# Mutating a nanobody against endoribonuclease YbeY

The starting design is a nanobody (VHH) modelled against the endoribonuclease YbeY from Betaproteobacteria.

Starting nanobody: QVQLVESGGGLVQAGGSLRLSCAASGFTVPSLLDAWYRQAPGKEREWVAAILTFLGTIKYADSVKGRFTISRDNAKNTVYLQMNSLKPEDTAVYYCYVYSRRKYWGQGTQVTVSA

Target: MSFVTRWSAALWMLMNVIPASKLEISLQRGPGIARWPIATGRLRRWVRLALEDEPARLNLRLVGSEEARQLNRQWRQADKATNVLTFAYREQPPWDADIVFCLPVIEAECQRAELPIERHMAHLLIHGVLHARGMDHELASMAAVMEAREVALMSRLRMPDPYKAMDAGA

The predicted pose of the binder on its target:
């Protein structure tokens, strides 16, 4: 049974409802970046896929040599420079996060592993979005769960398992 | 030892202002993220504001945008939250958060906004 009139419902919503974020995807480029290496329409589709229709506000930033060097300096005693960093602000939907992609690191990885940039970026973007959704890989058990989800999402893009690299024979 | 000490909380009437401070000590490397979170009684902790220090980017939760201002004094290694136009729903324990290799939390400071 509904007792809500049109006016009463509208007033209640205005006074008590935080505006629901559906899906907002912002793409940003740091100094010295001419363009994203992947068409932005494709990036947005990959983000939507990795969100699995969950509401989110995601800010994706591609950083160049200057900002990447600052990141590496701050993380110097960490084992290595990070290709993607996710700053997740919420613990439940709607998600809210900044995802930072370090272009020089990503390009070097592509060159070293002879990986197409499209395939590598798809994996890194899926990885970053899963982090924005609260998935963690610091524990081995959680890492396996997260990696399995990454593989499944990559498969939906008709891309190979990113963790089964080519045999690296000597 | 790393320590984060919040101060500046208290009781204030609706429409009033408060300025929170978070003094950081014991850090050997700069932070990547400085933030404020809050937790009202019986509710889950929620994010309020953040500075991505390596980018200089500042972000706010929608509920506080336009009313709260986060800032940092690098010389004092202190993060501030200027809270204006306070509402009763802003009543919470406010926590300083710093991400620098690890996640560090302050002990919290109570903010109470009376009608």
């Amino acid at each position: 049974m509904s007792f809500v009139t049109r006016w009463s419902a509208a007033l209640w919503m205005l006074m008590n409802v935080i505006p629901a974020s559906k899906l907002e995807i912002s793409l940003q480029r740091g100094p010295g970046i001419a363009r994203w290496p992947i068409a932005t329409g494709r990036l947005r589709r990959w983000v939507r896929l990795a969100l699995e229709d969950e509401p989110a506000r995601l800010n994706l930033r591609l950083v160049g040599s200057e900002e990447a060097r600052q990141l590496n300096r701050q993380w110097r005693q960490a084992d290595k420079a990070t290709n993607v960093l996710t700053f997740a602000y919420r613990e439940q939907p709607p998600w809210d996060a900044d995802i930072v992609f370090c272009l020089p690191v990503i390009e070097a990885e592509c060159q070293r592993a002879e990986l197409p940039i499209e395939r590598h970026m798809a994996h890194l973007l899926i990885h970053g979005v899963l982090h924005a959704r609260g998935m963690d890989h610091e524990l081995a058990s959680m890492a396996a769960v997260m990696e399995a989800r990454e593989v499944a999402l990559m498969s939906r893009l008709r891309m190979p398992d990113p963790y089964k690299a080519m045999d690296a024979g000597a | 030892q790393v320590q984060l000490v919040e101060s500046g909380g208290g009781l204030v009437q609706a429409g009033g202002s408060l300025r929170l401070s978070c003094a950081a000590s014991g850090f050997t490397v700069p932070s990547l993220l400085d933030a404020w979170y809050r937790q009202a009684p019986g509710k889950e902790r929620e994010w309020v504001a953040a500075i991505l220090t390596f980018l200089g980017t500042i972000k706010y939760a929608d509920s506080v945008k336009g009313r709260f201002t986060i800032s940092r004094d690098n010389a004092k290694n202190t993060v501030y939250l200027q809270m204006n136009s306070l509402k009763p729903e802003d009543t919470a324990v406010y926590y300083c958060y710093v991400y620098s290799r690890r996640k560090y939390w302050g002990q919290g400071t109570q903010v109470t906004v009376s009608a």

Residues are numbered sequentially along each chain, not by an antibody scheme. All structures and outcomes here are computed rather than measured, with each effect judged by comparing predicted interfaces.

The nanobody sits on a largely hydrophobic surface formed by the target's helical Leu71 and Trp75, its strand residues Phe87 and Val100, and its loop residue Tyr89. The binder covers this patch with Leu32 and Leu33 from CDR1, Leu52 and Phe54 from CDR2, Tyr99 from CDR3 and Trp47 from the framework. At the rim, binder Lys59 forms salt bridges with target Asp96 and Asp98, and binder Arg45 pairs with target Glu91.

Each design is made from, and compared with, the best one so far, called the incumbent.

## Design 1: P30E, T57Y and Y99Q

Together, P30E, T57Y and Y99Q give a better predicted binder. In CDR3, Tyr99 lies against target Trp75 and Phe87; Gln99 keeps the Phe87 contact and hydrogen-bonds to the backbone of target Thr86. In CDR1, Glu30 meets target Gln74 as proline does, while in CDR2, Tyr57 grazes target Asn59 and Asp98, where threonine has no stable partner.

An amide suits an exposed strand backbone, so the new bond may help, but the three effects cannot be separated. All three mutations carry forward.

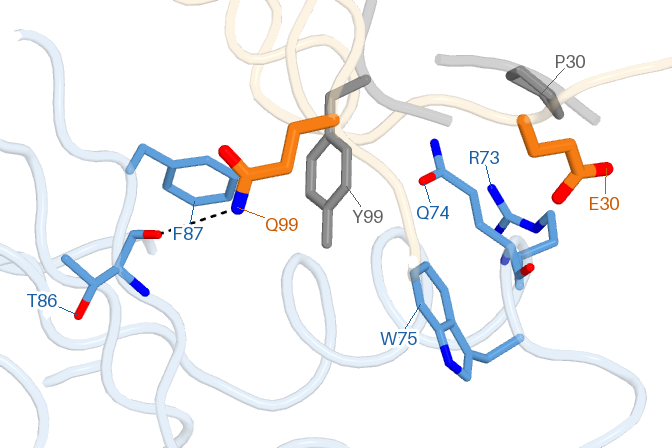
Y99Q and P30E near target Gln74, Trp75, Thr86 and Phe87, with old side chains in gray, new ones in orange and target residues in blue. Dashes in these pictures mark polar contacts in a single prediction; the discussion ignores those that don't recur across predictions.

## Design 2: S31I and L32Y

With S31I and L32Y in CDR1, predicted affinity is far lower. In the incumbent, Ser31 makes a backbone hydrogen bond with target Gln74, and Leu32 nestles among target Leu71, Trp75 and Phe87. The model cannot place the variant reliably, so its contacts are unknown. Tyrosine may be too bulky here, though Ile31 could also be responsible.

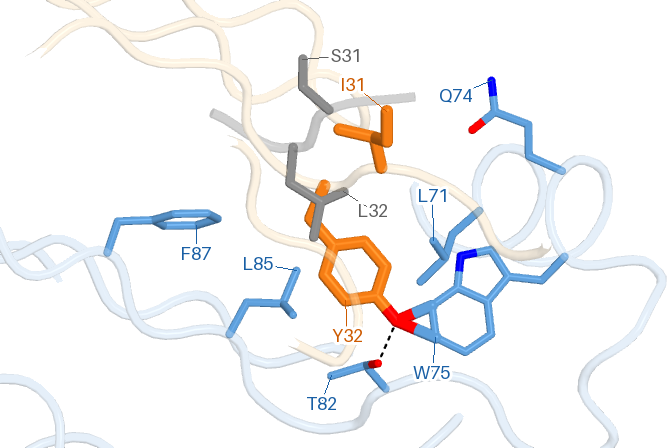
L32Y and S31I beside target Leu71, Gln74, Trp75 and Phe87.

## Design 3: R101Y

R101Y in CDR3 makes a poorer predicted binder. Arg101 rests against target Trp75, and tyrosine keeps that contact while reaching target Gln77 and Ala78. Elsewhere, binder Leu52 gains target Asp98 and binder Leu55 loses target Glu67. These contacts do not clearly explain the decline, and touching more residues is no guarantee of improvement.

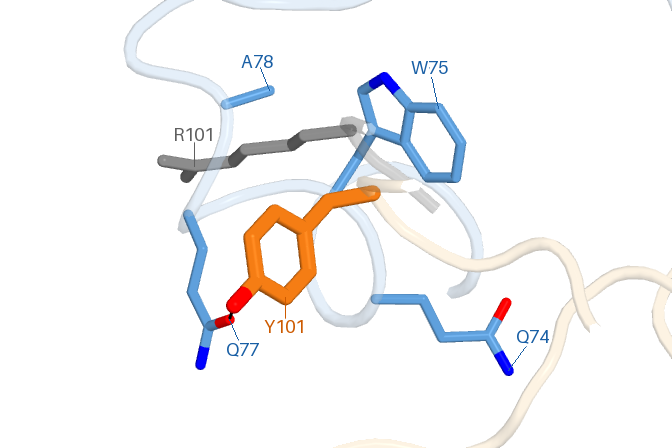
R101Y with target Trp75, Gln77 and Ala78.

## Design 4: S31R, L32I and L55F

The design with S31R, L32I and L55F is far less likely to bind, by the model. It replaces the same CDR1 pair as design 2, along with the CDR2 leucine that touches target Glu67, and no trustworthy arrangement of the complex emerges. Isoleucine branches closer to the backbone than leucine and may fit the hydrophobic patch less well, but either accompanying mutation could matter too.

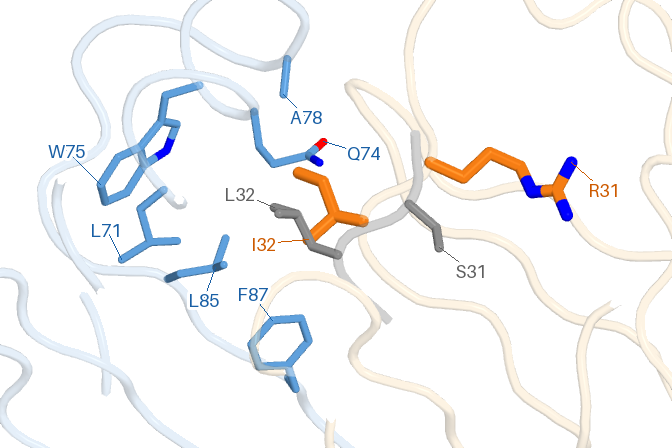
L32I and S31R near target Leu71, Gln74, Trp75 and Phe87.

## Design 5: L32Y and L55R

Combining L32Y with L55R is predicted to destabilize the complex greatly. Binder Leu32 and Leu55 both have target contacts in the incumbent, but the variant's position is too uncertain to say what replaces them. Tyr32 has now fared badly with two different partners, which suggests a poor fit without isolating it. Design 1 remains the incumbent.

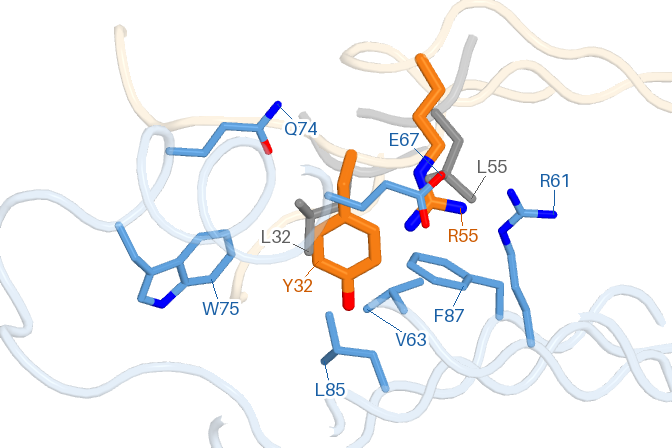
L32Y and L55R laid onto the incumbent's pose, with target Arg61, Glu67, Trp75 and Phe87.

## Design 6: Y57K and R101W

Predicted affinity is lower with Y57K and R101W. Binder Lys57 turns a glancing contact with target Asp98 into a salt bridge, and binder Trp101 extends from target Trp75 to Gln77 and Ala78. As in design 3, binder Leu52 gains target Asp98 and binder Leu55 loses target Glu67. The resemblance suggests a cost to replacing Arg101 that the new salt bridge does not repay.

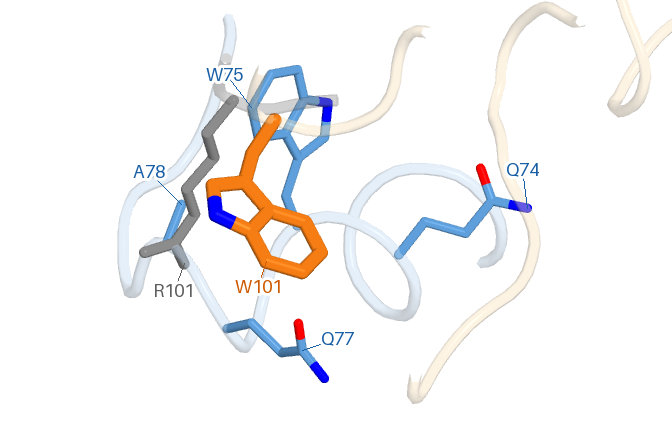
R101W alongside target Trp75, Gln77 and Ala78.

## Design 7: L52V, F54V and R101L

L52V, F54V and R101L yield a poorer predicted binder. Both CDR2 side chains shrink: Val52 loses target Phe87 and only brushes Tyr89, while Val54 keeps target Leu71 and Phe87 but no longer reaches Val100. Binder Leu101 still meets target Trp75.

Binder Leu55 trades target Glu67 for Val100, and binder Tyr57 gains a hydrogen bond to target Asp98. Thinner hydrophobic coverage, the missing arginine or both may outweigh these gains.

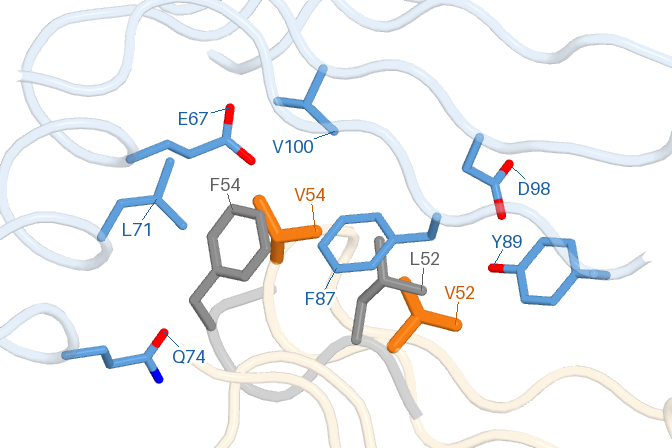
F54V and L52V near target Leu71, Phe87, Tyr89 and Val100.

## Design 8: R101N

R101N alone leaves the nanobody less likely to bind, by the model. The shorter asparagine touches target Ala78 in place of Trp75. Arginine's long chain and flat, charged tip are well suited to lying against an indole ring. That combination may be what both asparagine and tyrosine lack, and Arg101 stays.

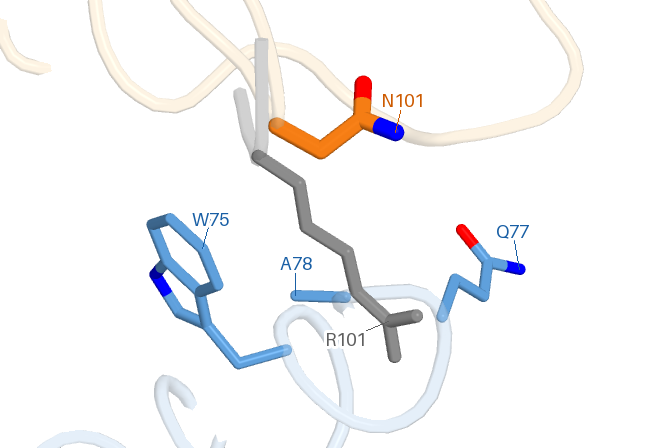
R101N with target Trp75, Gln77 and Ala78.

## Design 9: L52N

With L52N in CDR2, predicted affinity is far higher. Leucine leans on target Phe87, whereas asparagine hydrogen-bonds to target Tyr89. Its neighbours adjust: binder Leu55 moves from target Glu67 to Phe87, binder Phe54 picks up Glu67, and binder Val29 meets target Gln74. Binder Lys59 gives up its salt bridge to target Asp98.

As the only mutation, L52N earns the credit. A small amide plausibly satisfies the target's tyrosine while a neighbouring leucine covers the hydrophobic surface. This design becomes the incumbent.

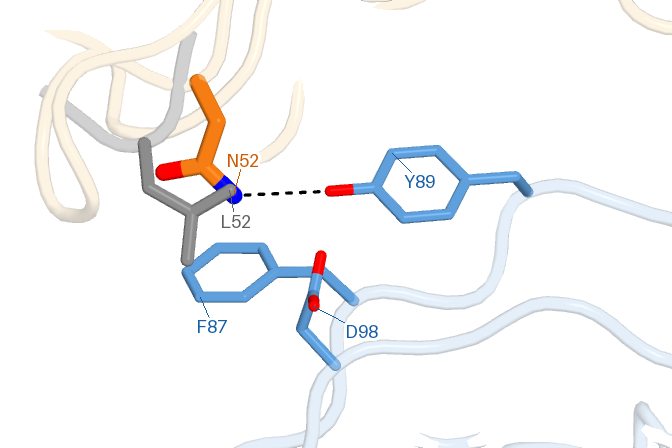
L52N among target Phe87, Tyr89 and Asp98.

## Design 10: L32K, Y57F and S100A

L32K, Y57F and S100A produce a far poorer predicted binder. Binder Lys32 keeps target Trp75 and Phe87 and adds Leu85, but loses Leu71 and Gln74. Binder Phe57 lacks the hydrogen bond that Tyr57 now makes to target Asp98, and Ala100 in CDR3 drops a faint contact with target Trp75. A charge in a hydrophobic patch and a missing hydroxyl are both plausible costs.

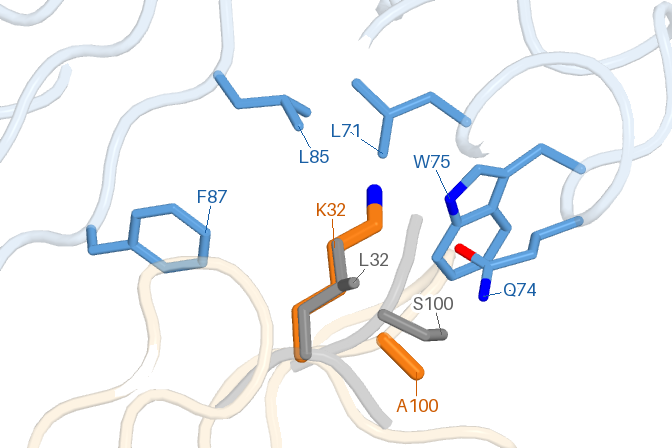
L32K and S100A near target Leu71, Trp75, Leu85 and Phe87.

## Design 11: A50F, K59G and R101W

A50F, K59G and R101W are together predicted to destabilize the complex. In CDR2, Gly59 removes the salt bridge to target Asp96. Binder Phe50 touches target Tyr89 as alanine does, but framework Tyr37 loses its contact with that ring, perhaps through crowding. Binder Trp101 stays against target Trp75 without arginine's charge. Any of the three could contribute.

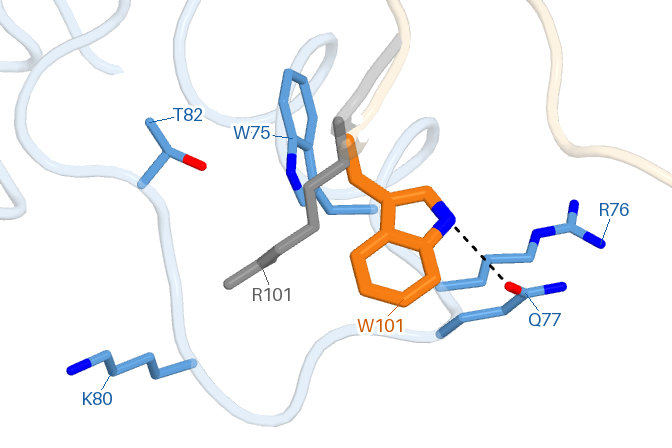
R101W beside target Trp75, Arg76 and Gln77.

## Design 12: N52H, L55K and R101S

With N52H, L55K and R101S, the model finds the nanobody far less likely to bind. Binder His52 keeps the hydrogen bond to target Tyr89, adds one to Asp98 and touches Phe87. However, binder Lys55 leaves target Phe87 and Asp98 to skim Glu67, and binder Ser101 only grazes target Trp75 and Gln77.

The whole nanobody shifts, gaining salt bridges to target Asp98 and Arg57 and losing a contact with target Gln92. The added polar bonds apparently do not make up for the lost packing.

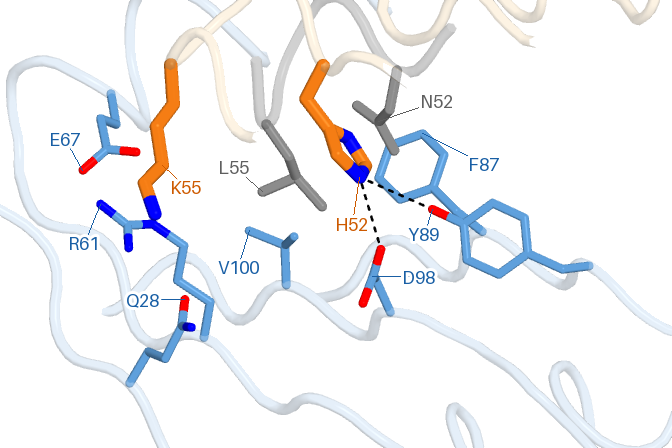
N52H and L55K with target Glu67, Phe87, Tyr89 and Asp98.

## Design 13: N52L and R101E

Predicted affinity is far lower with N52L and R101E. Binder Leu52 exchanges the hydrogen bond to target Tyr89 for contacts with Phe87 and Asp98, undoing much of the rearrangement in design 9. Binder Glu101 leaves target Trp75 and finds no lasting partner. Earlier single mutations suggest that both changes hurt, and design 9 remains the incumbent.

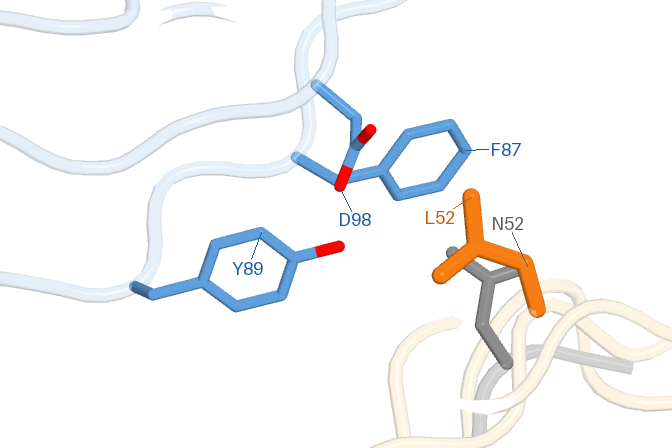
N52L among target Phe87, Tyr89 and Asp98.

## Design 14: L33M and Y57H

L33M with Y57H is predicted to stabilize the complex. Both positions keep their partners: Met33 in CDR1 lies against target Phe87 and Tyr89, and His57 in CDR2 hydrogen-bonds to target Asp98. Elsewhere, binder Glu30 gains a backbone hydrogen bond with target Gln74, binder Tyr37 reaches target Glu91, and binder Leu55 reaches target Val100.

Flexible methionine and the smaller histidine may let the surfaces settle together, though neither is tested alone. Both carry forward into the new incumbent.

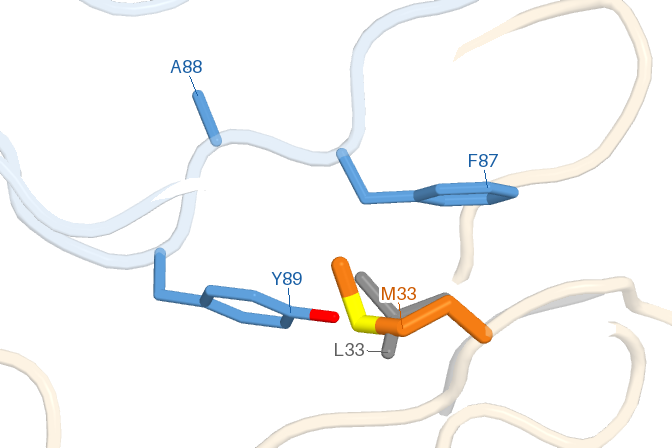
L33M next to target Phe87, Ala88 and Tyr89.

## Design 15: R102S and K103T

R102S and K103T in CDR3 give a poorer predicted binder. Neither original residue contacts the target consistently, and of the replacements only Thr103 makes even a faint contact, with target Glu138. Yet binder Glu30 loses its bond with target Gln74, binder Tyr37 loses its hold on target Tyr89, and binder Lys59 comes near the like-charged target Arg57. The effect appears indirect, and neither mutation is kept.

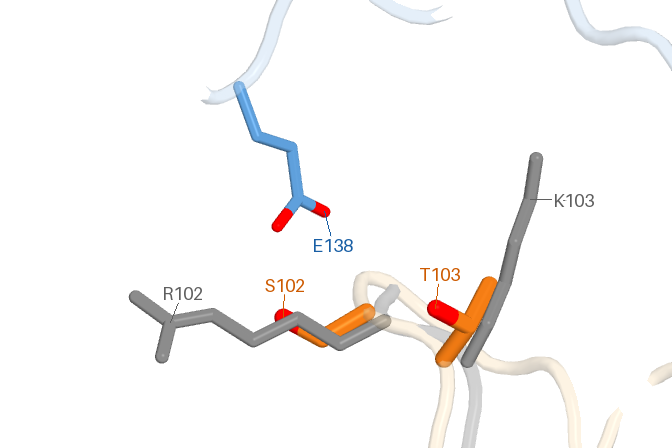
K103T and R102S with target Glu138.

## The resulting nanobody

Design 14 is the best overall, carrying P30E, L33M, L52N, T57H and Y99Q relative to the start. It is a far better predicted binder than the starting design, and its interface is modelled with confidence.

Final sequence: QVQLVESGGGLVQAGGSLRLSCAASGFTVESLMDAWYRQAPGKEREWVAAINTFLGHIKYADSVKGRFTISRDNAKNTVYLQMNSLKPEDTAVYYCYVQSRRKYWGQGTQVTVSA

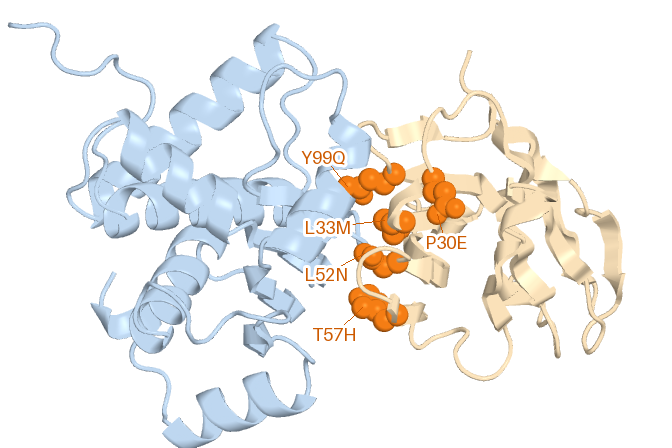
The whole final complex, with the target in pale blue, the binder in pale orange and side chains that differ from the start as orange spheres.

## What this target wants from a binder

The predictions favor hydrophobic coverage of target Leu71, Trp75, Phe87 and Val100, supplied by binder Leu32, Met33, Phe54 and Leu55. Around this core they favor well-placed polar groups, most clearly a small amide at binder position 52 to bond with target Tyr89. Arginine is preferred at binder position 101, against target Trp75. With less direct evidence, they also favor binder Gln99 for the backbone of target Thr86, binder His57 for target Asp98, and binder Lys59 for target Asp96.

The predictions argue against replacing binder Arg101 or restoring leucine at position 52. Designs with several mutations also caution against changing the binder's Leu32, putting a positive charge at 55, shrinking Phe54, removing Lys59, or replacing Arg102 and Lys103 together. On this surface, an extra salt bridge or hydrogen bond is not enough reason to give up a side chain that already fits.